Biochemist: The target is dimethylglycine N-methyltransferase from Actinomycetes.

Target sequence: MSTLLEQAFRAAHEDLPREAPGSEETTALLLQLVGPLPEVPRIIDIGSGTGPATLPLAAATGGEVVAVDAHEPYLQRLQARAAISGLGERVRTLVASMDDLPLPDGEADLVWAEGTAYIMGFDAALASWRRLLAPGGALVLTEAEWTTTDPSAGAREFWDAGYPAMRTTAGNVAAAQQAGYTVRAAYLLPDSDWDAYYRPLAARLELLRAEGIDPDVLDEVGREIRIREEFGAQYGYTGYVLRPR

Starting minibinder: MSRELTPADKSIIEQLREEAERLVDSGAVTLGAILYVVYTLRRRYKRYSDELTLTLEELIEIMWESLDEALRRRR

Structure prediction before any mutation:
């Protein structure tokens, strides 16, 4: 049986447009930076959640998207959203762990991972997902990064606990090059992409409080919003377009 | 529990509990940090042990339980 904490986290994220910083505008920009694709590209969206990247990618490319997430209820809602949008024939779902994907080597024209790579760590994600790429394929991901070389103690405490391997853009560019990728783009997500996640989340937390959910638990779910308010100038998400050399 | 936990299973559970306390103390109780801890520890144990029997889903649930306990102790 799920803990009250887990239930609160899931309830807070259940109906959000997305579960990490991002926007359709950013997804479209990153897709444009990929450059030419086949007429019917084969796309894998890793850590898809309920499909905030999956559906725009399918619509924009006319391609076939496999949406991968370990949490089956998210994929069930993704399928419902795809059907409503007329995209059900071009979207498949796959319940799988991102570090052990039961997908064939060398068949994806595009591997996509918004707000997911740091769960594995940047280097591990680049190494693990490379095998999926067809010749000429691209890996697109967003990654948590320092935007300063001298973060304050509070920002360090938060990120050192949650993602101790977090680097600056320069560090991640160097790591991608060492892993055998060409970095075609590095794009810092705007504050509006963070707002697109945190404003609905904050509103949802207020709703859950009004419904009688334990306020101490809800305060814990909302702590990352307060961290962003205080330290958000010191870190961000960067979208990368990478191609194997 | 109806099945016996291996030494690797018991060890990763202890590590998850320690990481949960660290996340709570730092305020880093986020979905991303939770999953990062679980995936990182699981990958470490799988590289050096064939005896880990706990599944990813079980490890995530243990992590949620560990976080909940750590939060209760600090209130």
């Amino acid at each position: 049986m799920s803990t009250l904490l887990e239930q609160a986290f899931r309830a807070a994220h259940e109906d959000l447009p997305r579960e990490a910083p991002g926007s359709e505008e950013t997804t479209a920009l990153l897709l444009q930076l990929v450059g030419p694709l086949p007429e019917v590209p084969r796309i894998i969206d890793i850590g898809s959640g309920t499909g905030p990247a999956t559906l725009p990618l399918a619509a924009a490319t006319g391609g076939e998207v496999v949406a991968v997430d370990a949490h089956e209820p998210y994929l069930q809602r993704l399928q419902a959203r795809a059907a409503i949008s007329g995209l059900g024939e071009r979207v498949r779902t796959l319940v799988a762990s991102m570090d052990d994907l039961p997908l064939p080597d060398g068949e994806a024209d595009l591997v996509w991972a918004e707000g997911t790579a740091y769960i594995m760590g940047f280097d591990a994600a680049l190494a693990s997902w490379r095998r999926l790429l067809a010749p000429g394929g691209a890996l697109v991901l967003t990654e948590a990064e320092w935007t300063t070389t001298d973060p304050s103690a509070g920002a360090r405490e938060f990120w050192d606990a949650g993602y101790p391997a977090m680097r600056t853009t320069a560090g991640n560019v160097a790591a991608a090059q060492q892993a055998g990728y060409t970095v075609r783009a590095a794009y810092l997500l705007p504050d509006s992409d963070w707002d697109a996640y945190y404003r609905p989340l904050a509103a949802r937390l207020e709703l859950l409080r009004a419904e009688g959910i334990d306020p101490d638990v809800l305060d814990e779910v909302g702590r990352e919003i307060r961290i962003r308010e205080e330290f958000g100038a010191q870190y961000g998400y960067t979208g990368y377009v990478l191609r194997p050399r | 529990m109806s099945r016996e936990l291996t030494p690797a299973d018991k060890s990763i559970i202890e590590q998850l509990r320690e990481e949960a306390e660290r996340l709570v103390d730092s305020g880093a109780v986020t979905l991303g940090a939770i999953l990062y801890v679980v995936y990182t520890l699981r990958r470490r144990y799988k590289r050096y042990s064939d005896e880990l029997t706990l599944t990813l889903e079980e490890l995530i649930e243990i992590m949620w339980e560990s976080l909940d306990e750590a939060l209760r102790r600090r209130r």

All the structures and binding effects we discuss are computed predictions, not measurements.

Would G32I with R75H be expected to raise or lower binding relative to the starting design?

Structural biologist: Neither, most likely. In the binder's second helix, Gly32 only grazes the target, whereas isoleucine reaches target Tyr118, Trp159 and Tyr163. But the binder's terminal Arg75 gives up a salt bridge to target Asp214, histidine merely rests against Asp216, and binder Tyr36 loses target Ile119. Gains and losses may cancel. The starting design remains the parent, the one we build on.

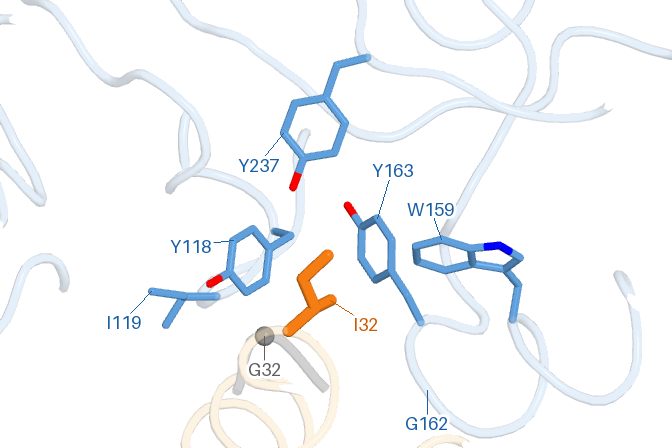
G32I among target residues including Tyr118, Trp159 and Tyr163, with the old side chain gray, the new one orange and the target's residues blue. In every panel, a dashed line is a polar contact in that particular model; the text follows the consensus of the predictions, so the two can differ.

Biochemist: Would you anticipate weaker binding from Y39E with D68N?

Structural biologist: Yes, much weaker, and the complex can no longer be modelled reliably. In the parent, Tyr39 of the second helix lies against target Met98, Asp99 and Ile119, while Asp68 of the third meets target Thr3. Glutamate would replace an aromatic ring with a negative charge beside Asp99. That is a plausible cause, though D68N may contribute.

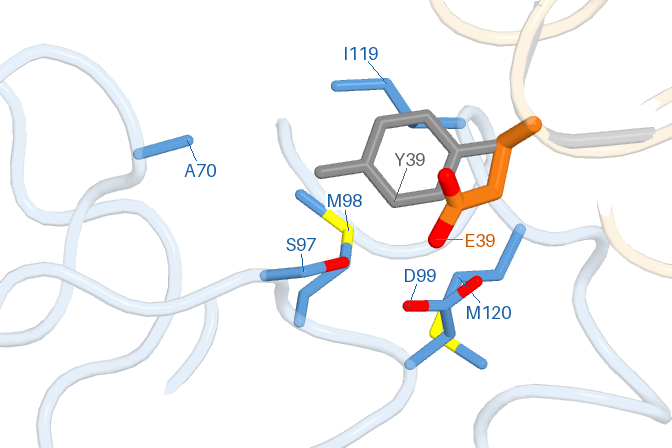
Y39E laid onto the parent's pose, near target Met98, Asp99 and Ile119.

Biochemist: What is your best estimate for L31M: does it strengthen, weaken or preserve binding?

Structural biologist: Strengthens, by this estimate. Leucine and methionine both sit against target Phe9 from the second helix, but the flexible, unbranched methionine may fit the ring better. Elsewhere, binder Tyr36 gains target Gly162, binder Asp68 gains target Leu5, and binder Glu61 no longer crowds the like charge of target Glu6. This design becomes the parent.

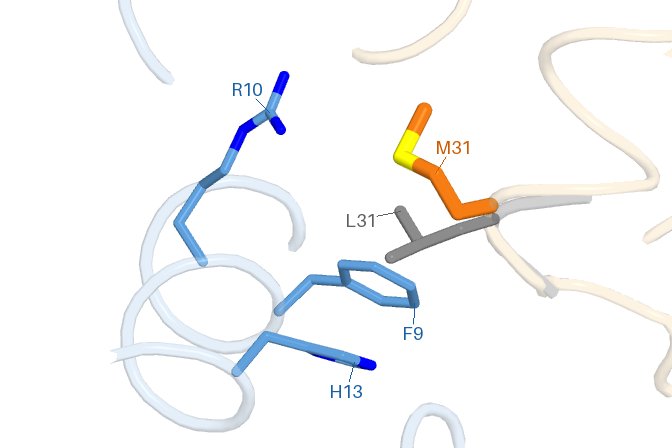
L31M beside target Phe9, Arg10 and His13.

Biochemist: Should G32A with W64Y raise or lower binding?

Structural biologist: Lower it sharply, most likely. Alanine adds contact with target Tyr118, and tyrosine in the third helix keeps tryptophan's partners, target Leu5, Glu6 and Phe9. The binder gains some packing around Leu5 and Phe9, but its Val24 loses a backbone hydrogen bond to target Arg223 and its Asp68 leaves Leu5. The smaller ring may cover that patch less well, but the contacts don't explain so large a drop.

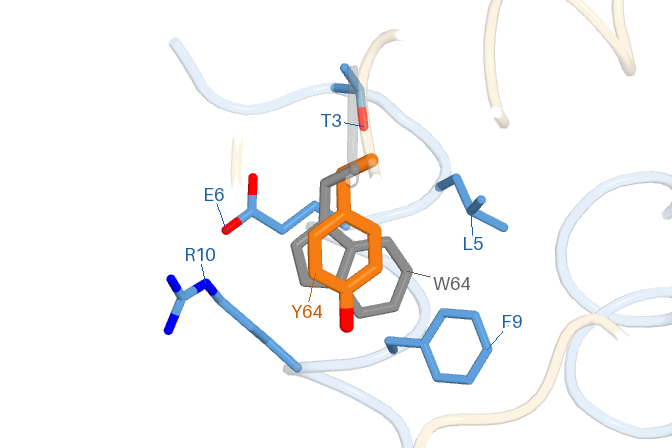
W64Y beside target Leu5, Glu6 and Phe9.

Biochemist: Would you expect D25E to bind less well than the parent?

Structural biologist: No, I'd expect comparable binding. Either acid, in the first helix, only skims target Glu157 and Arg223, so the extra length seems to matter little. We keep aspartate.

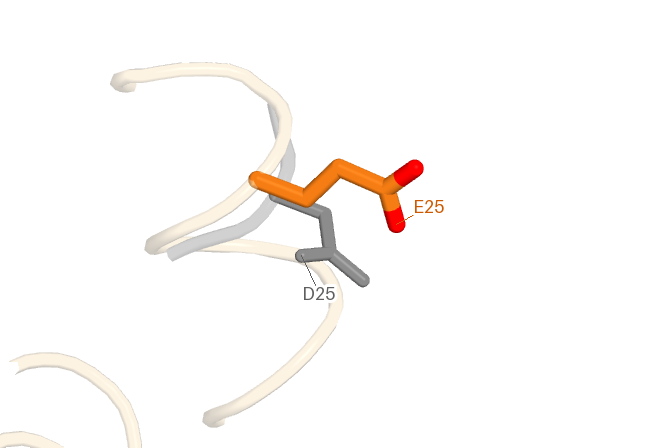
D25E, with no target residue close enough to be drawn.

Biochemist: How do you estimate V24A with T30E affects binding?

Structural biologist: It weakens it greatly, by this estimate. Thr30, in the loop before the second helix, nestles against target Phe158 and Glu224. Glutamate loses the ring and brings its negative charge up to Glu224, which probably repels it. Alanine in the first helix also loses Val24's backbone bond to target Arg223, and binder Arg75 loses its salt bridge, so repulsion may be only part of it.

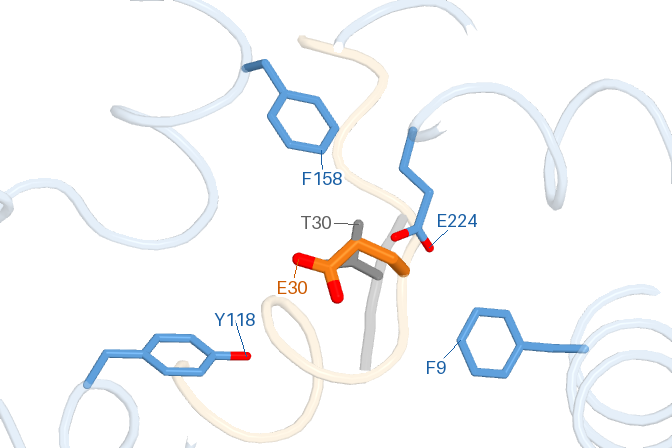
T30E near target Phe158 and Glu224.

Biochemist: Is E65D likely to move binding up or down?

Structural biologist: Neither; it likely stays about the same. Glu65 in the third helix touches target Thr3, and the shorter aspartate only brushes Met1 and Thr3. That contact appears dispensable, and the parent stands.

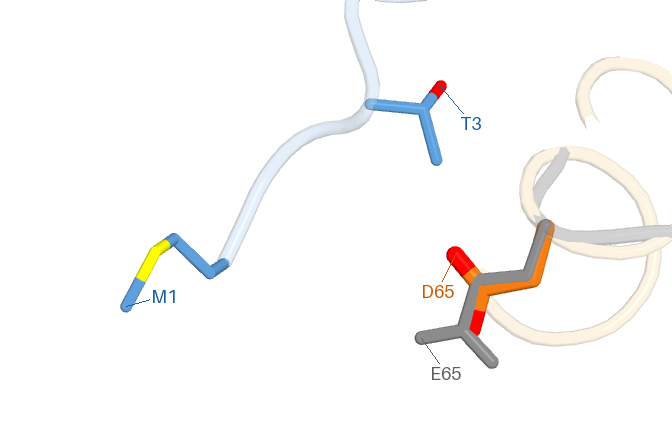
E65D near target Met1 and Thr3.

Biochemist: Do you anticipate a loss of binding with D25G and A28D?

Structural biologist: Yes, a large one is predicted, although the contacts change little. Position 25 remains peripheral, and loop position 28 still meets target Phe158. Pressing a carboxylate against that ring could cost it its surrounding water, while glycine could loosen the first helix. I can't separate the two.

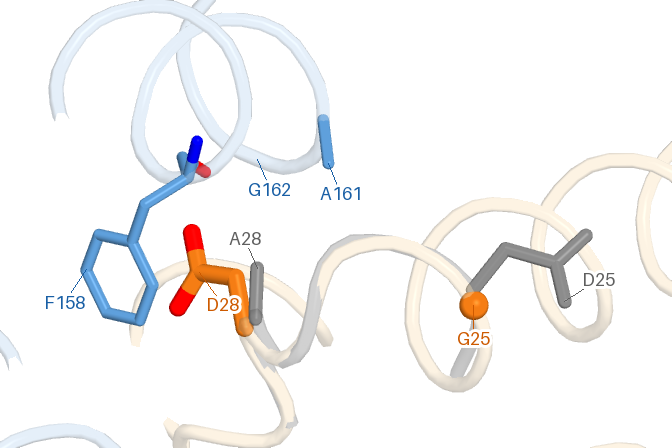
A28D and D25G, with target Phe158, Ala161 and Gly162.

Biochemist: What is your estimate for M31W with L67Y?

Structural biologist: Far weaker predicted binding, with no trustworthy placement of the binder. In the parent, Met31 fits against target Phe9, and Leu67 in the third helix is just within reach of target Leu5. Bulky rings at these positions may crowd the interface or disturb the binder's own packing.

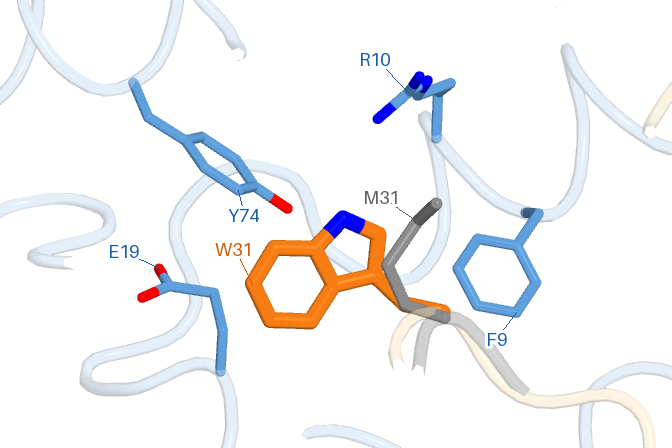
M31W laid onto the parent's pose, with target residues including Phe9 and Arg10.

Biochemist: Would S26G with G32M be expected to raise or lower binding?

Structural biologist: Raise it, most likely. Methionine reaches target Tyr118, Trp159 and Tyr163, where glycine left room, and its pliable, sulfur-bearing chain suits aromatic surroundings. At 26 in the first helix, glycine gives up serine's close contact with target Glu157. Binder Ala28, Val29 and Tyr36 gain target Ala161, Phe9 and Tyr118 respectively, though Tyr36 leaves Ile119 and Gly162, and binder Val24 loses its backbone bond.

Filling the aromatic pocket is an attractive explanation, but isoleucine reached the same residues without a net gain, and each came with another mutation. Both changes go into the new parent.

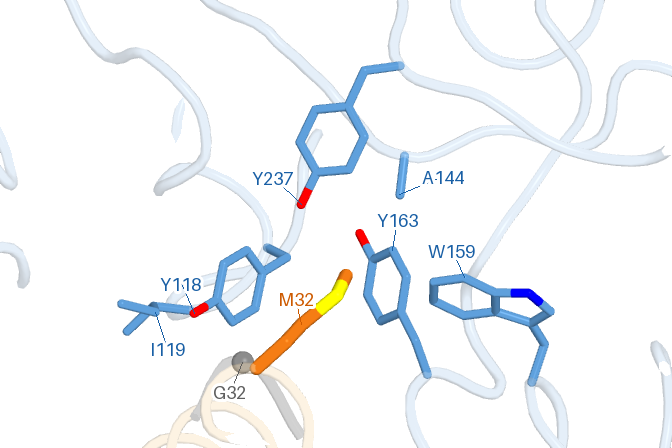
G32M among target residues including Tyr118, Trp159 and Tyr163.

Biochemist: Would you anticipate L23K with V29T binding less well?

Structural biologist: Yes, far less well, and in a different predicted pose. In the parent, Leu23 of the first helix contacts target Ala161, and Val29 in the loop contacts target Phe9 and Glu220. Now the lysine lies loosely by target Ala59, and the threonine by target Glu24 and Glu25. Making both nonpolar residues more polar may undermine the original fit.

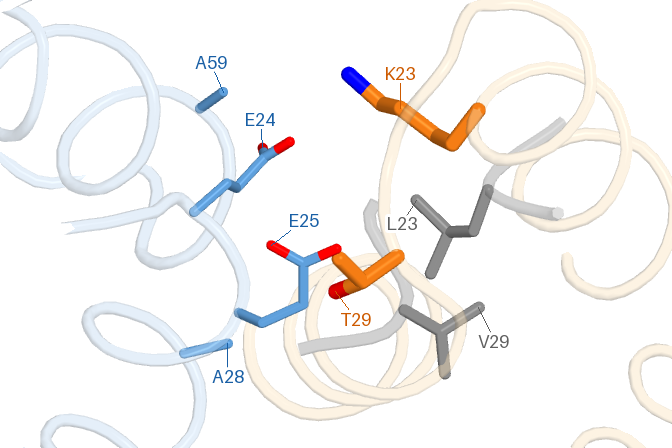
V29T and L23K, with the parent laid onto the new pose, near target Glu24, Glu25 and Ala59.

Biochemist: By your estimate, does Y36R with W64N strengthen, weaken or preserve binding?

Structural biologist: Weakens, by this estimate. Arginine keeps tyrosine's contacts with target Tyr163 and Pro164, trades Tyr118 for Ile119, and hydrogen-bonds to the backbone of Ala161 and Gly162. Asparagine, however, retains only target Glu6, leaving Leu5 and Phe9. Binder Val29 and Ile34 pick those up, but the new contacts apparently don't make up for the lost aromatic rings.

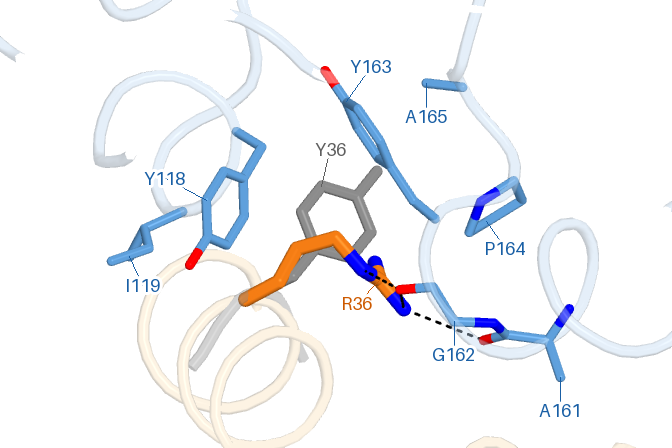
Y36R near target residues including Ala161, Gly162, Tyr163 and Pro164.

Biochemist: Should R74K push binding up or down?

Structural biologist: Probably neither. At this end of the third helix, neither residue has lasting contact with the target, and the charge is conserved. Arginine stays.

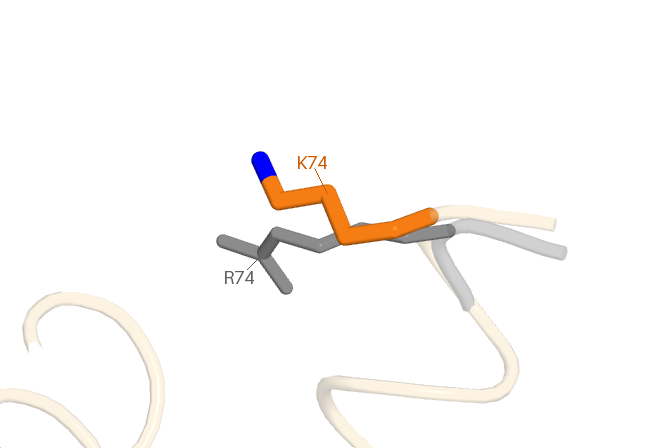
R74K, with no target residue near enough to be drawn.

Biochemist: Would you expect R22K to weaken binding?

Structural biologist: No, similar binding is expected. Both residues, in the first helix, make only glancing contact with target Ala161, so little is at stake. The parent is unchanged.

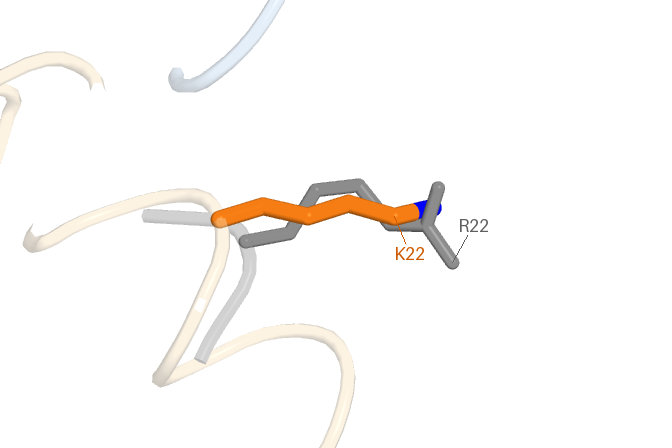
R22K, with no target residue within drawing range.

Biochemist: What is your best estimate for M32V with E61L?

Structural biologist: Much weaker binding, by this estimate. Valine retains target Tyr118 but falls short of Trp159 and Tyr163, as alanine did. Glu61 in the third helix is again close to target Glu6 in this parent. Leucine removes that repulsion but hardly engages the target, and binder Leu71 loses target Leu5. An underfilled pocket is a reasonable suspect, though the leucine could share the blame.

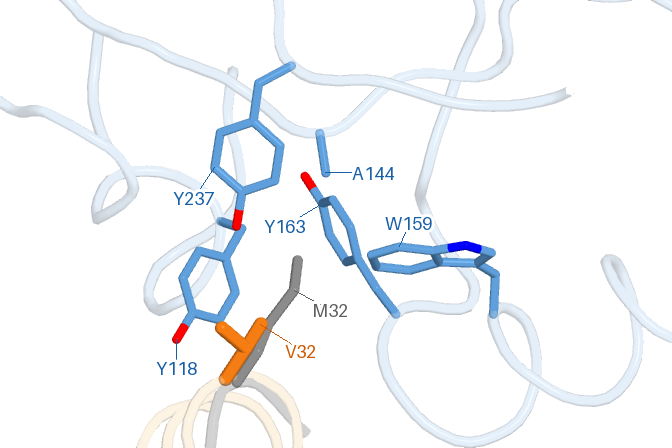
M32V with target residues including Tyr118, Trp159 and Tyr163.

Biochemist: Would L71F be expected to raise or lower binding?

Structural biologist: Neither, most likely. Leu71 in the third helix touches target Leu5 and Glu220; phenylalanine keeps Glu220 and exchanges Leu5 for Asp216 and Val217. Binder Met32 gains target Tyr237 while binder Val29 loses target Phe9. It looks like an even trade, and we keep leucine.

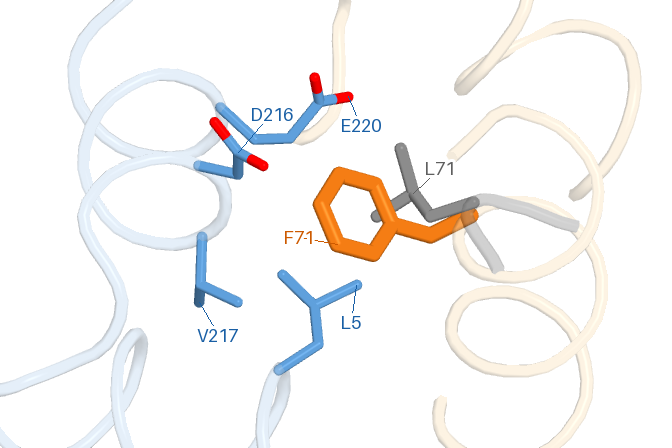
L71F with target Leu5, Asp216, Val217 and Glu220.

Biochemist: Which design comes out best overall?

Structural biologist: The one carrying S26G, L31M and G32M. It is predicted to bind better than the starting design, with a confidently modelled interface.

Final sequence: MSRELTPADKSIIEQLREEAERLVDGGAVTMMAILYVVYTLRRRYKRYSDELTLTLEELIEIMWESLDEALRRRR

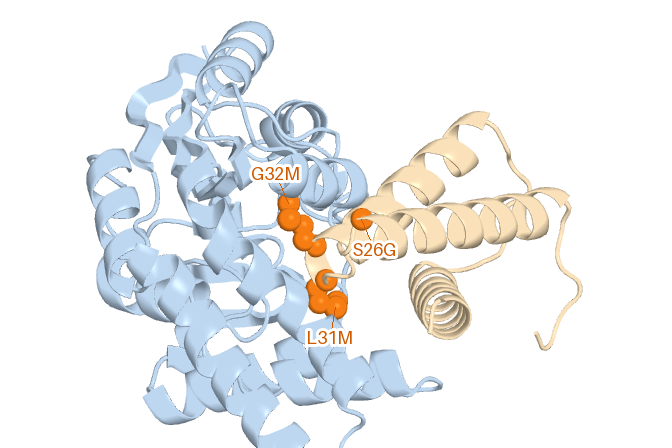
The final complex, with the target pale blue, the binder pale orange and the side chains that differ from the start as orange spheres.

Biochemist: So what does this target want from a binder?

Structural biologist: The predictions favor a largely nonpolar face centered on the second helix. Methionine at 31, against target Phe9 and His13, is the only gain traced to a single mutation. At 32 they favor a long, flexible hydrophobic chain reaching target Tyr118, Trp159 and Tyr163. They also favor keeping binder Tyr36 by target Tyr163 and Pro164, Tyr39 by Ile119, and Trp64 over Leu5 and Phe9, with uncharged residues at 23 and 28 to 30.

Around that face, binder Arg42 and Arg75 pair with target Asp99 and Asp216, and binder Arg43 bonds to the backbone of target Met120, though none was changed alone. Positions 22, 25, 65, 71 and 74 tolerate similar residues.

The predictions argue against acids at 28, 30 and 39, more polar residues at 23 and 29, bulky rings at 31 and 67, alanine or valine at 32, and smaller side chains at 64. Each of those warnings comes from paired mutations, so the individual culprits remain uncertain.